Researcher: The target is a helix-turn-helix transcriptional regulator from Bifidobacteriaceae: MTTATISPKVAAQAESVSLQDIVTRNMKVAMTLRNVKQKDLANALGVDRSSISQKMTRRVAWSLEDIEKASDFFHVKPEALVAGHGFEPWTSGL

The starting antibody Fv, numbered sequentially along each chain, is: VH: EVQLVQSGAEVKKPGSSVKVSCKASGGSFRTSIFSWVRQAPGQGLEWMGGILPQADLDNYAQKFQGRVTITADESTSTAYMELSSLRSEDTAVYYCARANLEKSYYFDSWGQGTLVTVSS VL: NFMLTQPHSVSESPGKTVTISCTRSSGSIGSRPVYWYQQRPGSAPTTVIYRNNERPSGVPDRFSGSIDSSSNSASLTISGLKTEDEADYYCQSGGSDILSTVFGGGTKLTVL

Modeller: Every structure and change in binding here is a prediction, not a measurement.

Researcher: The first trial is VH Glu102→Leu + Tyr105→Thr, in CDR-H3. The glutamate rests against target Leu33, and the tyrosine grazes target Gly86, Phe87 and Glu88. What happens?

Modeller: Computed binding goes down, so the starting design remains the template, the best so far. The leucine still meets target Leu33, but the threonine has no lasting contact. VL Asp97 gains a salt bridge to target Arg25, while VL Ile98 loses its packing and VH Arg30 loses a hydrogen bond. Those losses may outweigh the gain.

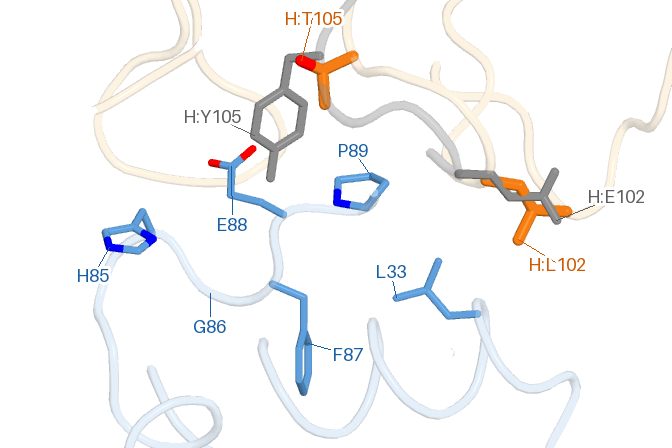
VH Glu102→Leu + Tyr105→Thr, with old side chains gray, new ones orange, and target residues including Leu33, Phe87 and Glu88 blue. These views use one predicted model apiece and draw its polar contacts as dashes; only those that persist from model to model count as bonds in the text.

Researcher: What about VL Gly95→Asp + Ile98→Leu, in CDR-L3? The glycine brushes target His85, and the isoleucine lies against target Arg25 and Gly86.

Modeller: The calculation strongly disfavors the pair. No reliable binding arrangement emerges, so there are no new contacts to interpret. The loop may need glycine's flexibility or isoleucine's shape.

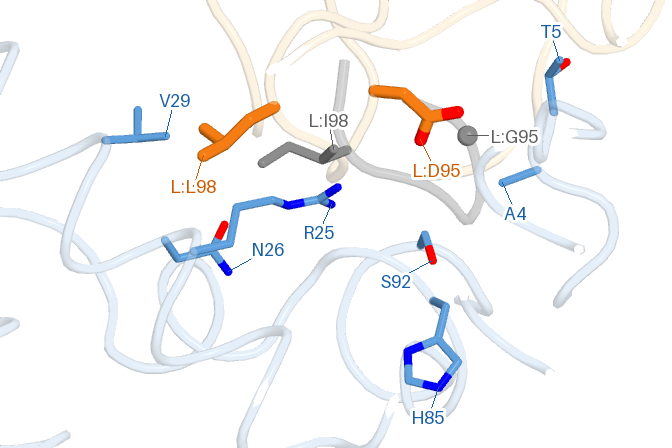
VL Gly95→Asp + Ile98→Leu with target Arg25, Val29 and His85.

Researcher: Take VL Arg32→His + Pro33→Met + Ser96→His. In CDR-L1, the arginine contacts target His85 and forms a salt bridge with Glu88, while the proline meets target Trp90. The serine shares a backbone hydrogen bond with target His85.

Modeller: This is a poorer predicted binder. The antibody shifts, VL His32 disengages, and the other new residues only skim the target. Losing the charge pair and hydrogen bond probably loosens the hold on this stretch.

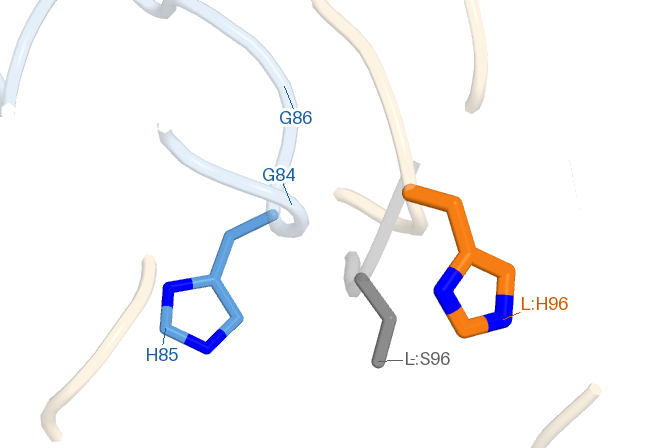
VL Ser96→His beside target Gly84, His85 and Gly86.

Researcher: And VH Lys103→Arg + Ser104→Gly + Tyr105→Ser? The lysine has no persistent contact, while the serine and tyrosine lightly touch the target between Gly86 and Trp90.

Modeller: These mutations are predicted to boost binding and enter the template. Of the new residues, only VH Ser105 even grazes the target, at Glu88. VL Asp97 pairs with target Arg25 as VL Ile98 loses its packing, but that also happens in the first trial, so the contacts don't explain the gain. A less bulky CDR-H3 may simply fit more easily.

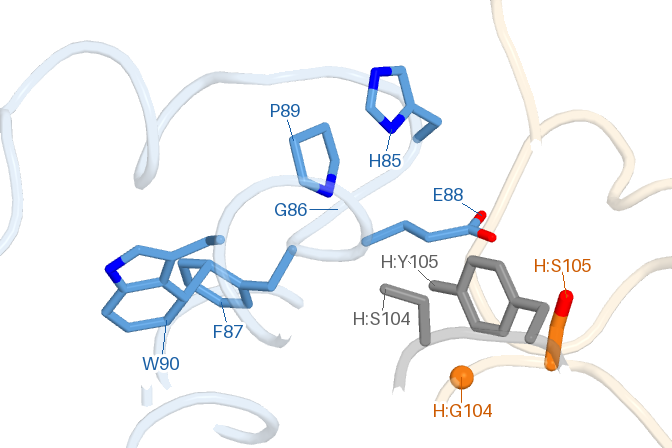
VH Ser104→Gly + Tyr105→Ser with target His85 through Trp90.

Researcher: How does VH Gln54→Ser + Ala55→Asp + Ser105→Asn fare? In CDR-H2, the glutamine sits against target Thr32 and the alanine against target Lys28. The serine brushes target Glu88.

Modeller: Computed binding goes down sharply. The aspartate keeps the contact with target Lys28 and hydrogen-bonds to Thr32, but VH Ser54 hardly reaches that threonine and VH Asn105 is unengaged. The pose moves and VL Asp97 loses its salt bridge, which may cost more than the new bond returns.

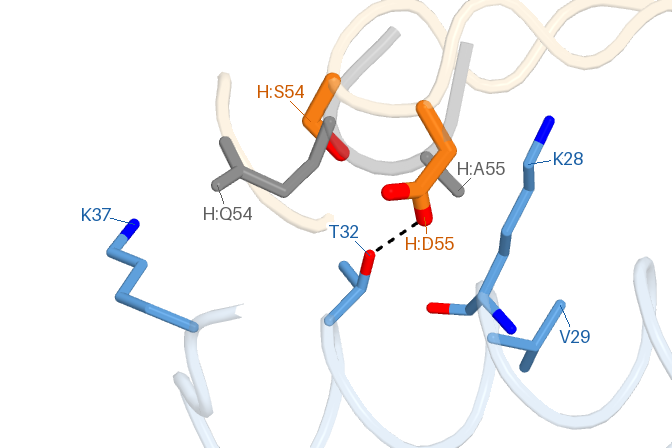
VH Gln54→Ser + Ala55→Asp near target Lys28 and Thr32.

Researcher: Next is VL Ser96→Asp + Leu99→Phe. In this template the serine only skims target Gly84 and His85, and the leucine has no stable partner.

Modeller: The pair is favored by the calculation and joins the template. The phenylalanine settles against target Phe87, while the aspartate stays peripheral. As the antibody repositions, VH Ile33 and Ser105 also reach target Phe87, and VH Leu52 meets target Thr32. Burying the target's aromatic ring plausibly outweighs the loss of the VL Arg32 salt bridge, though neither mutation is tested alone.

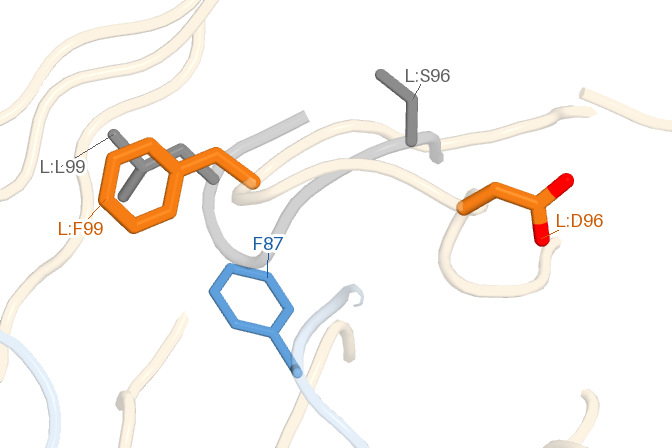
VL Ser96→Asp + Leu99→Phe with target Phe87.

Researcher: What of VL Gly94→Asn + Asp96→Trp? The glycine grazes target Glu88, and the aspartate target His85 and Gly86.

Modeller: That is predicted to be strongly deleterious. The asparagine finds no partner, and the tryptophan lies against target Arg25, Gly84 and His85. The pose changes, and the newly gained VH packing on target Phe87 and Thr32 disappears. The bulky ring may win its contacts by displacing more useful ones.

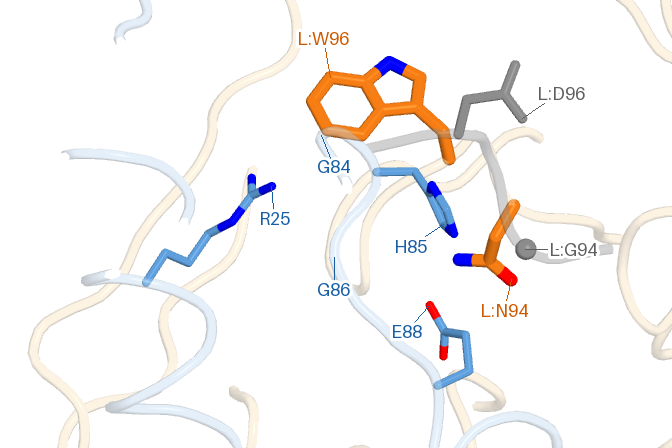
VL Gly94→Asn + Asp96→Trp with target Arg25, His85 and Glu88.

Researcher: Consider VH Arg30→Gly + VL Gly94→Arg + VL Asp96→Thr. The CDR-H1 arginine hydrogen-bonds to the backbone of target Thr32 and contacts Asn35. Both VL residues touch the target only lightly.

Modeller: It is a far poorer predicted binder, with no trustworthy placement on the target. Removing the CDR-H1 anchor or crowding CDR-L3 could be responsible.

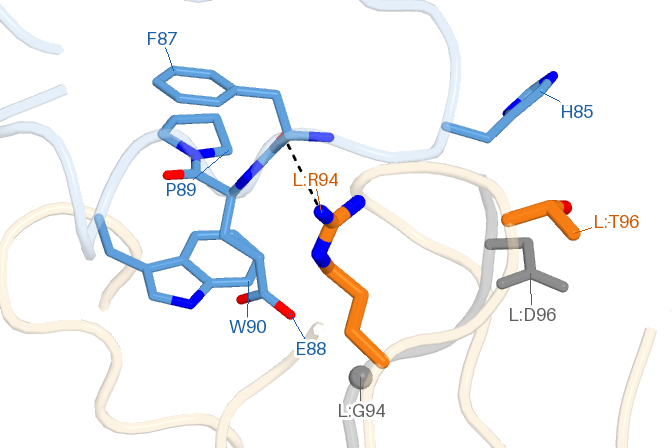
VL Gly94→Arg + Asp96→Thr with target His85, Phe87 and Glu88.

Researcher: And VH Glu102→Trp + VL Asp96→Asn? The glutamate contacts target Leu33, and the aspartate brushes target His85 and Gly86.

Modeller: This is predicted to diminish binding. The tryptophan keeps the same partner, and the asparagine remains marginal. In a shifted pose, VL Arg32 regains its salt bridge, but VH Ile33 and Ser105 leave target Phe87. Enclosing that ring seems to matter more.

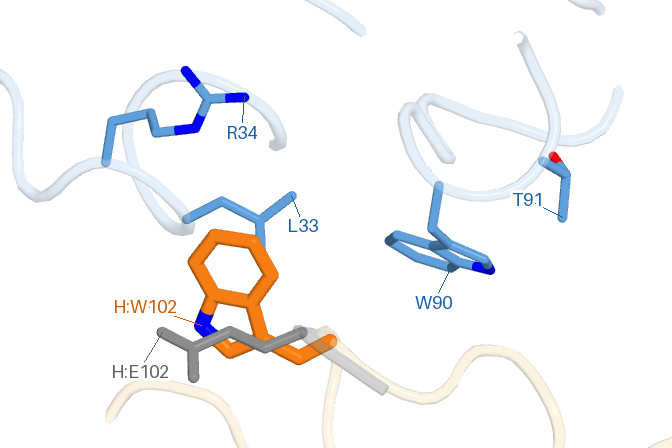
VH Glu102→Trp with target Leu33, Arg34 and Trp90.

Researcher: What does VH Ile33→Val + VL Asp96→Ser + VL Phe99→Leu do? The isoleucine and phenylalanine both press on target Phe87, with the aspartate at the interface's edge.

Modeller: Computed binding goes down. The valine still contacts target Phe87, but the leucine scarcely reaches it, and the serine stays peripheral. This fits a need for an aromatic ring at VL 99, without isolating it.

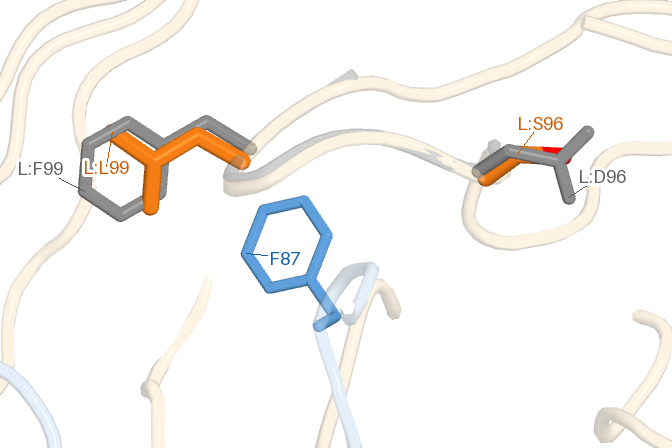
VL Asp96→Ser + Phe99→Leu with target Phe87, the old binder overlaid on the new pose.

Researcher: How about VH Leu57→Gln + VH Leu101→Trp + VL Gly95→Ile? The first leucine lies along target Arg25 and Lys28, and the second against target Val29, Thr32 and Leu33. The glycine skims target Gly86.

Modeller: The set is predicted to diminish binding greatly, and no dependable pose results. Tryptophan may be too large for this face of the helix, and isoleucine may crowd CDR-L3, but the three effects cannot be separated.

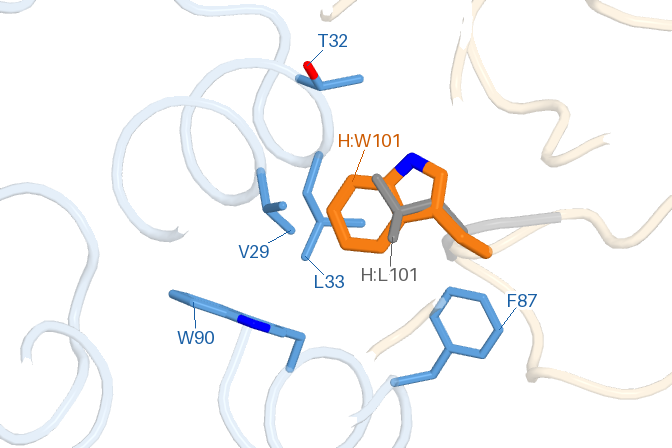
VH Leu101→Trp with target Val29, Thr32 and Leu33, the variant overlaid on the template's pose.

Researcher: Then VH Ser105→Ile + VL Ile98→Leu? The serine now contacts target Phe87 and hydrogen-bonds to Glu88 through both backbone and side chain. The isoleucine meets target Arg25 and shares a backbone hydrogen bond with His85.

Modeller: The calculation disfavors it. The leucine retains target Arg25, but VH Ile105 only grazes target Glu88, and those hydrogen bonds all vanish. Isoleucine lacks serine's hydroxyl, and the returning VL Arg32 salt bridge apparently cannot compensate.

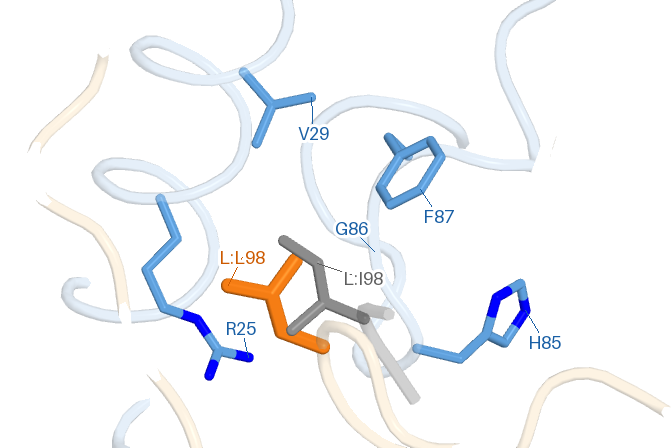
VL Ile98→Leu with target Arg25, Val29 and His85.

Researcher: What follows from VL Arg32→Ser + Ile98→Leu + Thr101→Ser? The arginine rests on target Glu88, the isoleucine engages target Arg25 and His85, and the CDR-L3 threonine has no regular partner.

Modeller: It is a much poorer predicted binder. Neither serine holds a contact, and the leucine merely brushes target Val29. The antibody moves, separating VH Ala55 from target Lys28 and VL Asp97 from target Arg25, which likely weakens its grip on the helix.

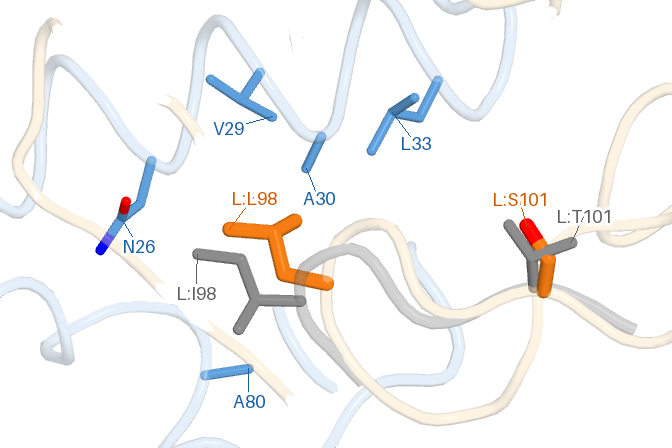
VL Ile98→Leu + Thr101→Ser with target Asn26, Val29 and Leu33, the old binder overlaid on the new pose.

Researcher: And VH Leu52→Gln + VH Arg103→Ser + VL Pro33→His? The leucine contacts target Thr32, the arginine is unengaged, and the proline now sits against target Glu88.

Modeller: These mutations are predicted to be deleterious. The glutamine and histidine only graze the old partners, while the serine skims target Thr91. Two snug nonpolar contacts are probably worth more than the hydrogen bond that VH Arg30 regains to target Leu33.

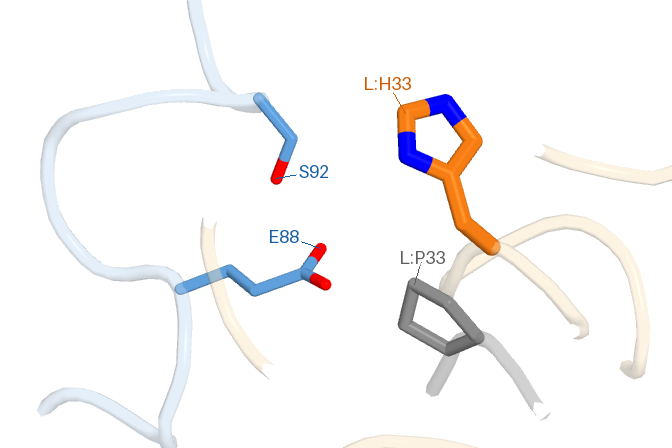
VL Pro33→His with target Glu88 and Ser92.

Researcher: Consider VH Gln54→Gly + VH Gly104→Ser + VL Phe99→Leu. The glutamine meets target Thr32, the glycine brushes target Phe87 and Glu88, and the phenylalanine presses on target Phe87.

Modeller: Computed binding goes down steeply. All three new residues touch the target only lightly. VH Leu57 leaves target Arg25, and VH Arg30 moves from target Asn35 toward the like-charged Lys37. Lost packing and charge repulsion may both contribute.

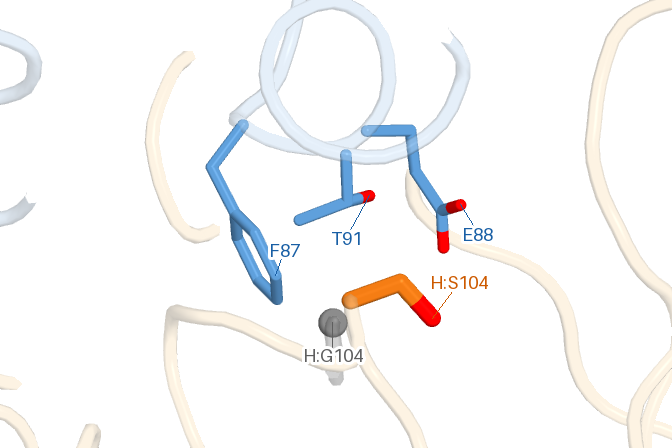
VH Gly104→Ser with target Phe87, Glu88 and Thr91.

Researcher: What about VH Gln54→Gly + VH Glu102→Leu + VL Asp96→Leu? The glutamine and glutamate contact target Thr32 and Leu33, respectively, and the aspartate grazes target His85 and Gly86.

Modeller: This is heavily disfavored by the calculation. VH Leu102 keeps target Leu33, but the other new residues make little contact. The pose shifts, VH Arg30 lets go of target Thr32 and Asn35, and VH Ile33 leaves target Phe87. Losing the hold of CDR-H1 is a likely cause.

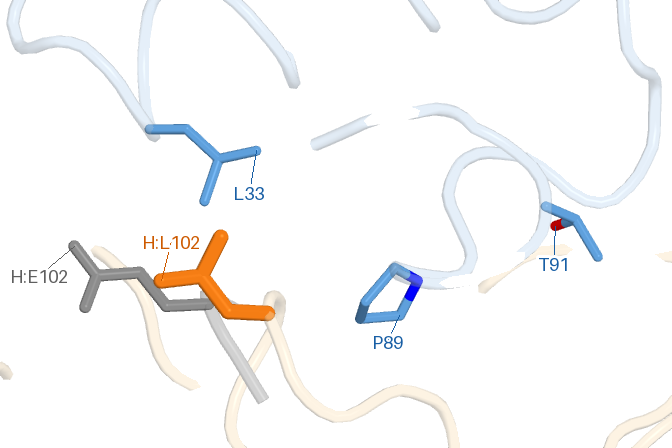
VH Glu102→Leu with target Leu33, Pro89 and Thr91.

Researcher: Which design is best overall?

Modeller: The template carrying VH Lys103→Arg + Ser104→Gly + Tyr105→Ser and VL Ser96→Asp + Leu99→Phe. It is a far better predicted binder than the start, with moderate confidence in its modelled interface. Its sequence is: VH: EVQLVQSGAEVKKPGSSVKVSCKASGGSFRTSIFSWVRQAPGQGLEWMGGILPQADLDNYAQKFQGRVTITADESTSTAYMELSSLRSEDTAVYYCARANLERGSYFDSWGQGTLVTVSS VL: NFMLTQPHSVSESPGKTVTISCTRSSGSIGSRPVYWYQQRPGSAPTTVIYRNNERPSGVPDRFSGSIDSSSNSASLTISGLKTEDEADYYCQSGGDDIFSTVFGGGTKLTVL

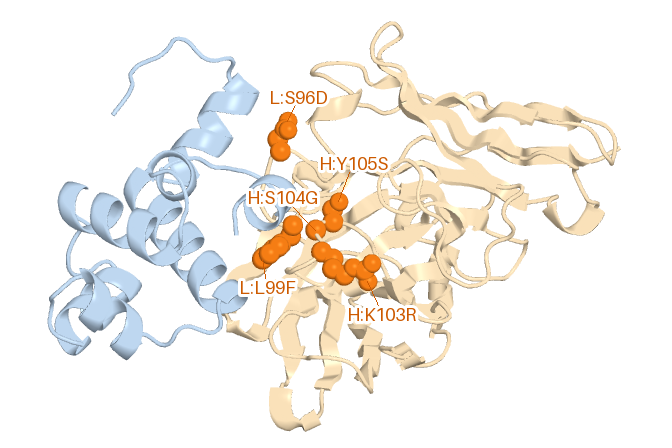
The final complex, with the target pale blue, the binder pale orange, and side chains that differ from the start as orange spheres.

Researcher: What does this target want from a binder?

Modeller: The predictions favor enclosing target Phe87 with aromatic VL Phe99, aliphatic VH Ile33 and small VH Ser105, which also hydrogen-bonds to target Glu88. Along the target helix from Arg25 to Leu33, they favor leucines at VH 52, 57 and 101, supported by VH Gln54, Ala55 and Glu102. VH Arg30 bonds to the target backbone at one end, while acidic VL Asp97 and branched VL Ile98 hold target Arg25 at the other. VL Arg32 and Pro33 flank target Glu88.

The calculation disfavors combinations that replace the glycines at VL 94 and 95, shorten VH Gln54, put leucine at VL 98 or 99, or add tryptophan at VH 101, VH 102 or VL 96. Every trial changes several residues, so each preference is an inference. Overall, the predictions favor preserving the packing around target Phe87 and Thr32 over gaining an isolated contact elsewhere.